User: The target is a transglycosylase SLT domain-containing protein from Rhodospirillaceae bacterium TMED167: MAPDARQLRELVIKPALSEIELWSPAAEELVLGTAIIESRLSFIKQLGRGPALGLWQIEPDTHRDVYQNFLEYREGLYDQVMSLSAPGQTFEENLTSNMQYGAAICRLC

The starting binder is a nanobody, numbered sequentially rather than by an antibody scheme: QVQLQESGGGLVQPGGSLRLSCAASGTEIAKNLMGWYRQAPGKERELVASITTKDRTKYAESVEGRFTISRDNVKNTLYLQMNSLKPEDTAMYYCRDQFDNSWGQGTQVTVSS

Computed backbone of the complex, before any changes:
């Protein structure tokens, strides 16, 4: 069953963007709209052969680039994003199945 | 093909030390966000130490001050120095690229008297 868009906004997107201190009404709408466009809120792994992951359909190379070219230079933001991650899961696992983490990464793209 | 080979585990008494090694091929450890994970029987896998491409390190609270992650970019090898070992550190230890979800066999660390 696909997540409800209102619940996704209130229970996932808003808390995640607030945790990393990058929430705004515009950012929230962009992140929600991206999830709708990219996954239709109905799948968490790219259908077919592509590598994109999660409700925001973020490719592994893009995900790695966010860390290597941005987050590694922003220690505070890095720690805020890591606070959303599940202990013991890899970044790929978090991007696929941890919706708050995925919303935060989407915001930084 | 990326391959990571862990070694250096063994049986040690509480308070002892071990140094784990992870030799890499098919990838450059210096260009990846690397970590050491552990899993005890019946427990969830946990990240115990990580190192960024800029050499910034982070540790799980349970090992901070006792474990040190490092790397040698010439040897393309990741290390975990484990001091003041406790029975609770008994686990299979794995090195991984934090973006990769493929797991090898790991190296066993057993801490008992």
């Amino acid at each position: 069953m696909a997540p409800d868009a209102r619940q996704l906004r209130e229970l996932v997107i808003k808390p995640a963007l607030s945790e990393i201190e990058l929430w705004s009404p515009a950012a929230e709408e962009l992140v929600l709209g991206t999830a709708i466009i990219e996954s239709r809120l109905s799948f968490i792994k790219q259908l077919g052969r592509g590598p994109a992951l999660g409700l925001w359909q973020i490719e592994p190379d893009t995900h790695r680039d966010v860390y290597q070219n941005f987050l590694e230079y922003r220690e505070g933001l890095y720690d805020q994003v890591m606070s959303l991650s599940a202990p013991g899961q890899t970044f790929e696992e978090n991007l696929t199945s941890n919706m708050q983490y995925g919303a935060a990464i989407c915001r930084l793209c | 093909q990326v391959q990571l080979q862990e070694s250096g585990g063994g049986l040690v008494q509480p308070g002892g030390s071990l140094r784990l090694s992870c030799a890499a091929s098919g990838t450059e450890i210096a260009k990846n966000l690397m970590g050491w994970y552990r899993q005890a029987p019946g427990k969830e896998r946990e990240l115990v130490a990580s190192i960024t491409t800029k050499d910034r390190t982070k540790y799980a609270e349970s090992v901070e001050g006792r474990f040190t992650i490092s790397r040698d970019n010439v040897k393309n090898t990741l290390y975990l120095q484990m001091n003041s070992l406790k029975p609770e550190d008994t686990a299979m230890y794995y090195c991984r690229d934090q973006f990769d979800n493929s797991w090898g066999q790991g190296t066993q660390v057993t801490v008992s008297s």

Where does it sit?

Model: It covers a mostly helical target surface that mixes aromatic Y67, Y73, Y78 and F91 with acidic E72, E75 and D79 and basic R64. All structures, gains and losses here are computed estimates, not measurements. Substitutions are always in the binder, and each mutant is built on and compared with the working design, the best so far.

User: Binder L33 touches target Y67, E72 and F91, while T53 and K54 hydrogen-bond to target E72, and K54 also to Y73. Is L33->S with T53->Y and K54->M a gain-of-binding mutant?

Model: No, it is predicted to lose binding. No reliable pose emerges, possibly because serine is too small and polar to cover the target's rings.

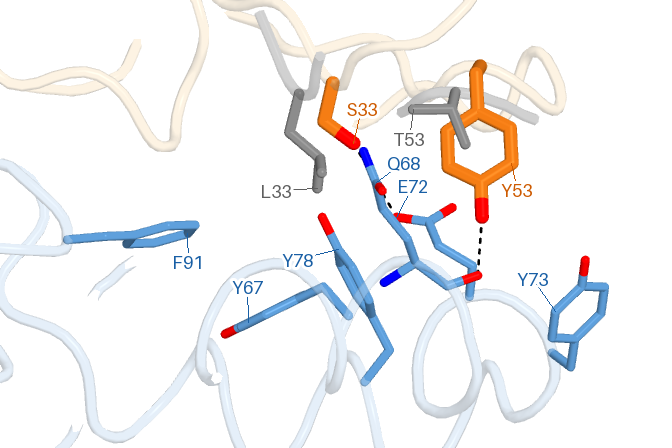
T53->Y and L33->S near target Y67, E72 and F91, with old side chains gray, new ones orange and target residues blue. These views use one predicted model apiece and draw its polar contacts as dashes; only those that persist from model to model count as bonds in the text.

User: Binder T52 rests against target E72 and Y78, and N101 against target E93. Rate T52->Y with N101->H: helps, hurts or neutral?

Model: It hurts in the prediction, leaving the binder's placement uncertain. Tyrosine may be too bulky for position 52.

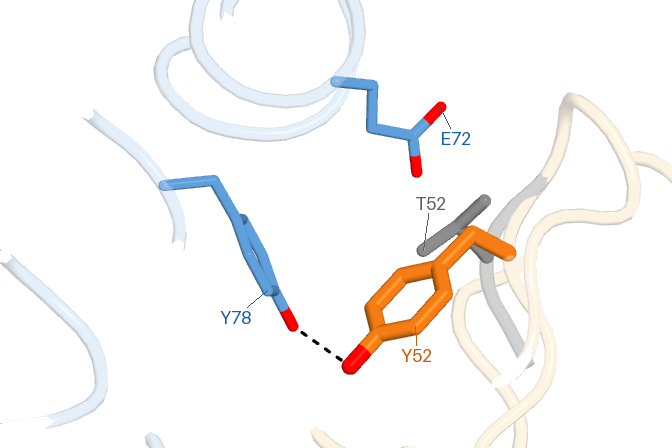
T52->Y beside target E72 and Y78.

User: In CDR1, K31's backbone hydrogen-bonds to target Q68, and L33 meets target Y67, E72 and F91. Does K31->L with L33->A lose or gain affinity?

Model: It loses predicted affinity and has no dependable pose. Alanine probably gives up leucine's hydrophobic contact, though K31->L could contribute.

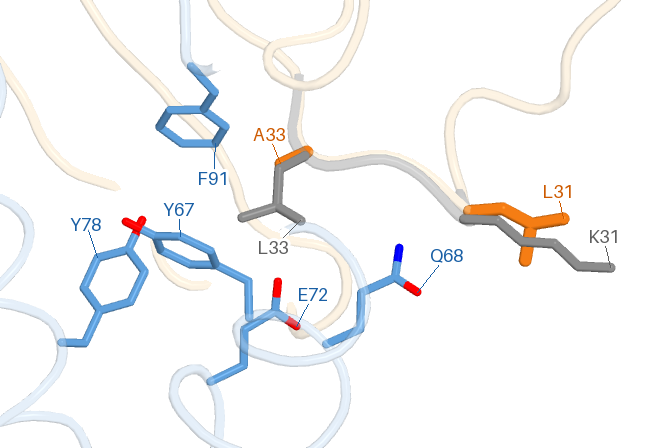
L33->A and K31->L near target Y67, Q68 and F91.

User: Binder A30 has no steady contact, N32 hydrogen-bonds to target R64, and T52 touches target E72 and Y78. Do A30->S, N32->H and T52->R improve or worsen binding?

Model: They worsen computed binding. The new contacts are unresolved, but larger residues at 32 and 52 might crowd the interface.

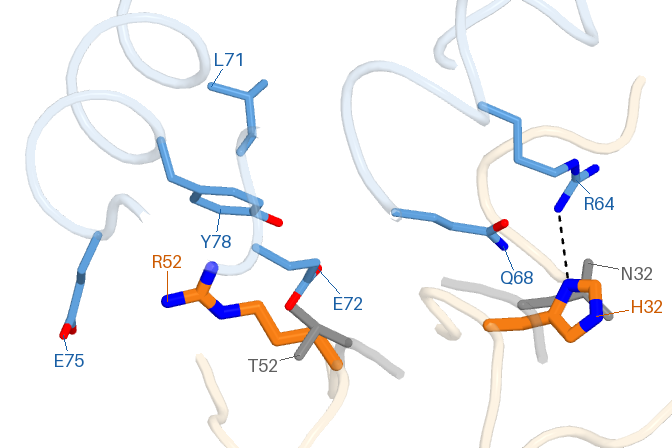
T52->R and N32->H near target R64, E72 and Y78.

User: Binder K31 contacts target Q68, T52 meets target E72 and Y78, and R56 lies against target E75. Would K31->F, T52->F and R56->G compromise the hold?

Model: Yes, the predicted hold is far weaker, with no clear pose. A ring at 52 may not fit, and glycine removes a positive charge beside an acidic surface.

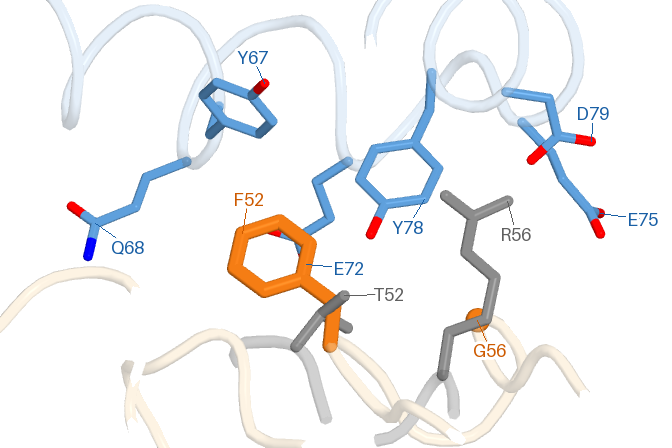
T52->F and R56->G near target E72, E75 and Y78.

User: Binder T53 hydrogen-bonds to target E72, K58 pairs with target D79, and CDR3's F99 nestles among target H63, R64, Y67 and F91. Do T53->P, K58->R and F99->M count as a gain?

Model: No, predicted binding falls sharply, and the binder cannot be placed reliably. Proline may distort CDR2, and methionine may fill F99's space poorly.

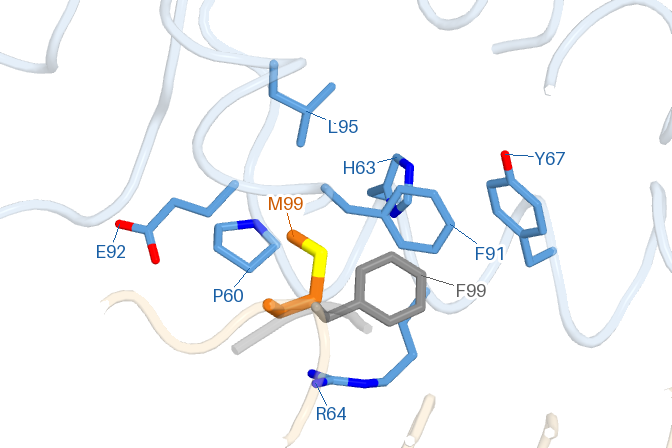
F99->M among target H63, R64, Y67 and F91.

User: Binder K54 hydrogen-bonds to target E72 and Y73, K58 pairs with target D79, and Q98 has a backbone hydrogen bond with target F91. How do K54->R, K58->R and Q98->M rate?

Model: They help predicted binding, and this mutant becomes the working design. R54 lies against target E72 and Y73, R58 keeps the salt bridge and reaches target M82, and M98 rests on target F91. The hydrogen bonds at 54 and 98 drop out, so better packing with the charges preserved may explain the gain, though no substitution can be credited alone.

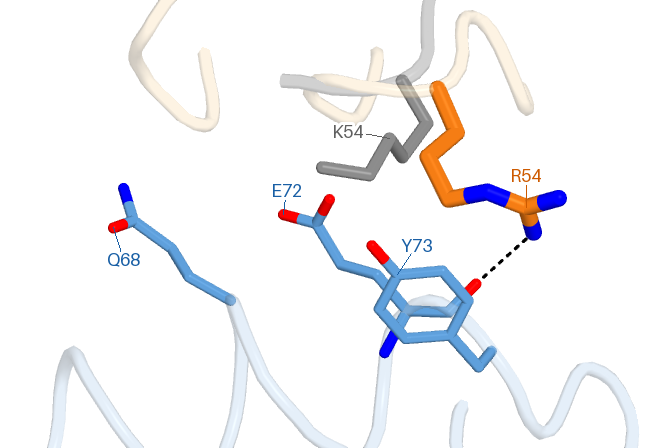
K54->R beside target Q68, E72 and Y73.

User: Binder T53 contacts target E72, R58 meets target D79 and M82, and F99 touches target H63, R64, Y67 and F91. Does affinity rise or fall with T53->Y, R58->I and F99->M?

Model: Predicted affinity falls steeply, without a trustworthy pose. Removing both a salt-bridging charge and a well-packed ring is a plausible cause.

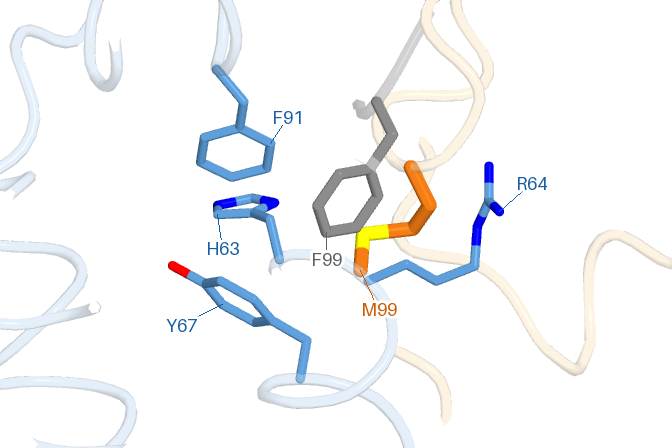
F99->M beside target H63, R64, Y67 and F91.

User: Binder R54 touches target E72 and Y73, and R58 target D79 and M82. Does R54->Y with R58->Y improve or worsen binding?

Model: It greatly worsens modelled binding, and the pose is uncertain. Tyrosines probably cannot replace two positive charges facing acidic residues.

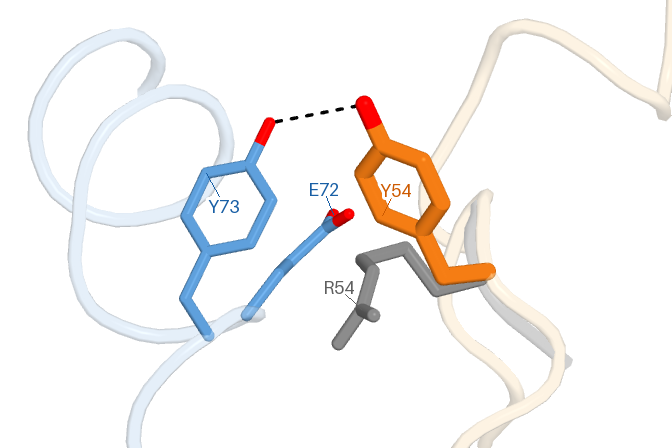
R54->Y beside target E72 and Y73.

User: Those arginines have the same partners, and binder D97 forms a salt bridge with target R64. Would R54->K, R58->N and D97->K loosen the hold?

Model: Yes, a large loss is predicted. K54 touches only target Y73, N58 hydrogen-bonds to target D79, and K97 has no steady partner. Binder N32 also loses its bond to target R64. The two missing salt bridges likely matter most.

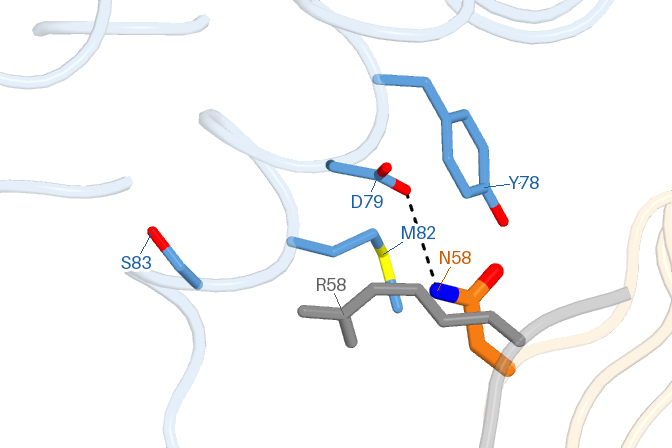
R58->N near target Y78, D79, M82 and S83.

User: Binder T52 meets target E72 and Y78, R56 pairs with target E75, and D100 grazes target T90. Is T52->Y with R56->N and D100->W a gain-of-binding mutant?

Model: No, it is expected to bind far more weakly. With no settled pose, crowding at 52 and lost charge at 56 are only possible explanations.

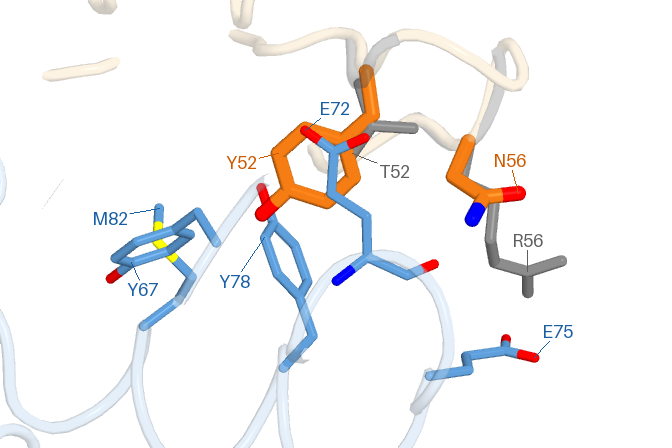
T52->Y and R56->N overlaid on the working design's pose, near target E72, E75 and Y78.

User: Binder T52 sits against target E72 and Y78, and T53 hydrogen-bonds to target E72. Does T52->N with T53->K help, hurt or change nothing?

Model: It helps in the prediction, and both substitutions join the working design. N52 keeps the same neighbors, while K53 hydrogen-bonds to target Y73 and the backbone of Q68. Binder R58 adds contacts with target Y78 and S83, although binder K31, N32 and N101 lose theirs with target Q68, R64 and E92, respectively. A better-seated CDR2 may outweigh those losses.

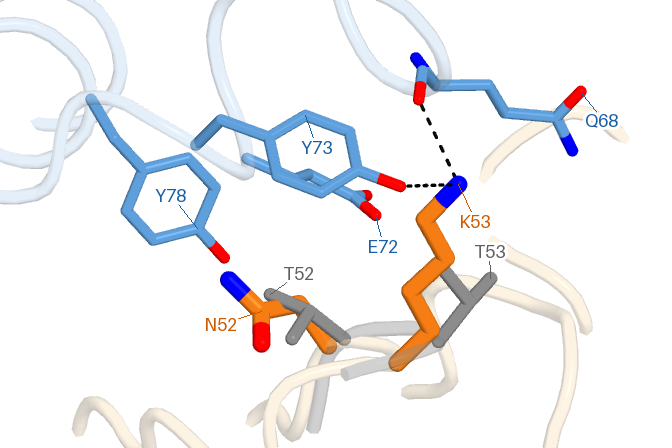
T53->K and T52->N near target Q68, E72, Y73 and Y78.

User: Binder K53 bonds to target Q68 and Y73, R58 engages target Y78, D79, M82 and S83, and M98 touches target F91. Do K53->T, R58->Y and M98->Q lose or gain affinity?

Model: They lose much of the predicted affinity. T53 and Q98 recover their hydrogen bonds to target E72 and F91, but Y58 retains only target M82. Losing arginine's polar contacts probably contributes, alongside the two reversions.

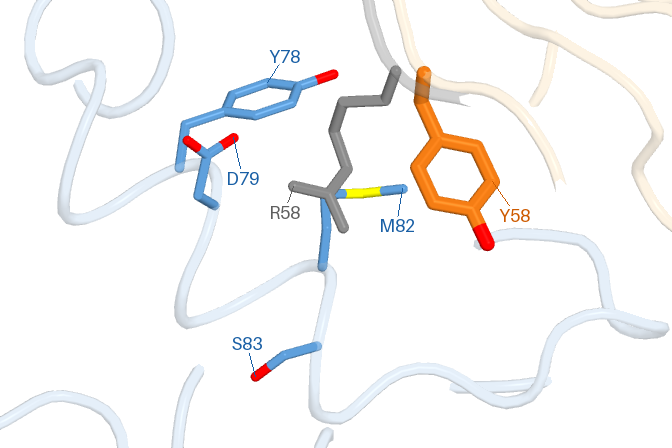
R58->Y near target Y78, D79, M82 and S83.

User: Binder L33 leans on target Y67 and F91, and K53 bonds to target Q68 and Y73. Is binding better or worse with L33->G and K53->Y?

Model: It is predicted to be far worse, with no convincing pose. Glycine likely leaves a hydrophobic gap, and tyrosine may not reproduce lysine's bonds.

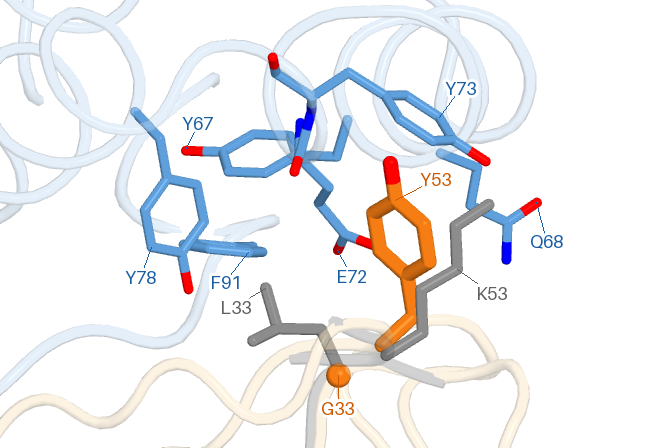
K53->Y and L33->G overlaid on the working design's pose, near target Y67, Q68, Y73 and F91.

User: Binder N52 touches target E72 and Y78, R56 now pairs with target E75 and D79, and M98 meets target F91. Would N52->E, R56->S and M98->I compromise the hold?

Model: Yes, severely, according to the prediction. The placement is unclear, but a more negative CDR2 may be repelled by the target's acidic patch.

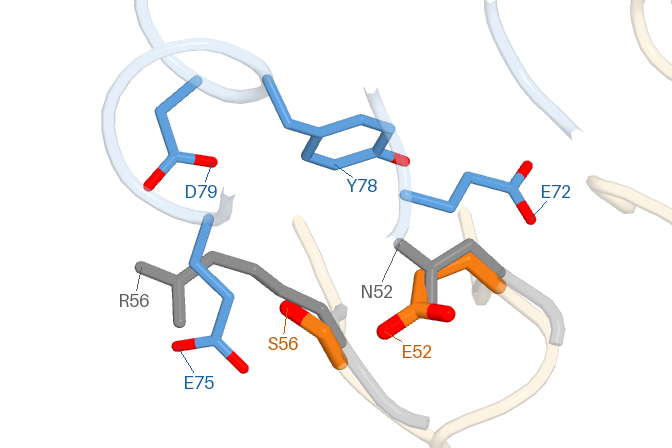
R56->S and N52->E overlaid on the working design's pose, near target E72, E75, Y78 and D79.

User: In CDR3, R96 brushes target T90 and M98 rests on target F91. Should R96->H with M98->W be considered a gain?

Model: No, computed binding drops. H96 still only brushes target T90, while W98 spreads across target H63, T90 and F91. Some contacts appear elsewhere, but binder D97 loses its salt bridge, and L33 and R58 part from target F91 and Y78, respectively. The larger ring may shift the binder away from more valuable interactions.

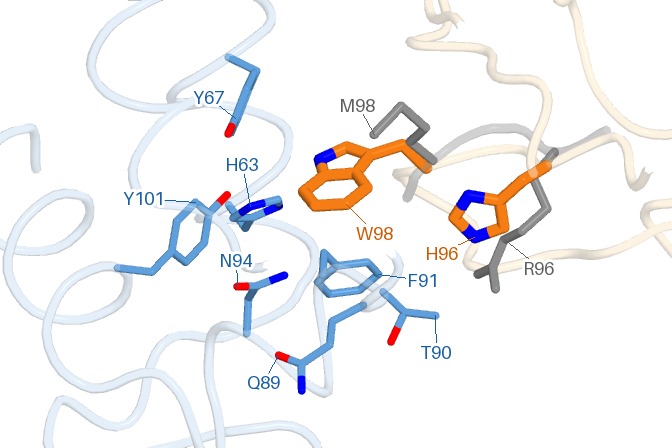
M98->W and R96->H near target H63, T90 and F91.

User: Binder L33 touches target Y67 and F91, N52 target E72 and Y78, and R58 target Y78, D79, M82 and S83. How do L33->I, N52->L and R58->V rate?

Model: They hurt predicted binding badly, and no firm pose results. Valine cannot form the salt bridge to target D79, which may be part of the cause.

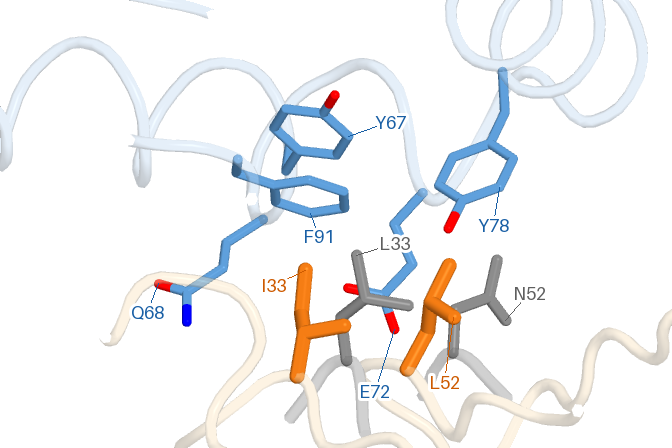
L33->I and N52->L near target Y67, E72, Y78 and F91.

User: Which design is best overall?

Model: It carries T52->N, T53->K, K54->R, K58->R and Q98->M: QVQLQESGGGLVQPGGSLRLSCAASGTEIAKNLMGWYRQAPGKERELVASINKRDRTRYAESVEGRFTISRDNVKNTLYLQMNSLKPEDTAMYYCRDMFDNSWGQGTQVTVSS

Its predicted binding is far better than the starting design's, with moderate confidence in the modelled interface.

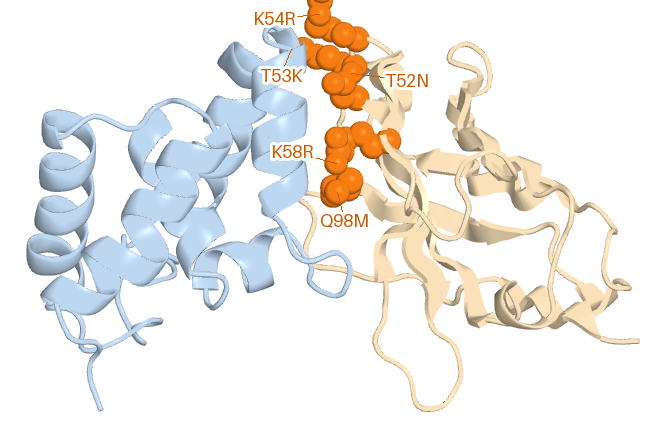
The final complex, with the target pale blue, the binder pale orange and side chains that differ from the start as orange spheres.

User: What does this target want from a binder?

Model: The predictions favor a positively charged CDR2. Binder K53 and R54 engage target Y73 and nearby backbone, R56 pairs with target E75 and D79, and R58 combines a salt bridge to target D79 with packing against Y78 and M82. Binder position 52 appears to suit a small polar residue.

They also favor hydrophobic cover for target F91 from binder L33, M98 and F99, with binder D97 pairing with target R64. Framework L47 and W103 add contacts with target P87 and T90.

Mutants fare worse when they shrink binder residue 33, put a large residue at 52, remove positive charge from CDR2, reverse the charge at 97, put tryptophan at 98 or replace F99 with methionine. Every mutant combines substitutions, so these preferences are inferences rather than isolated effects.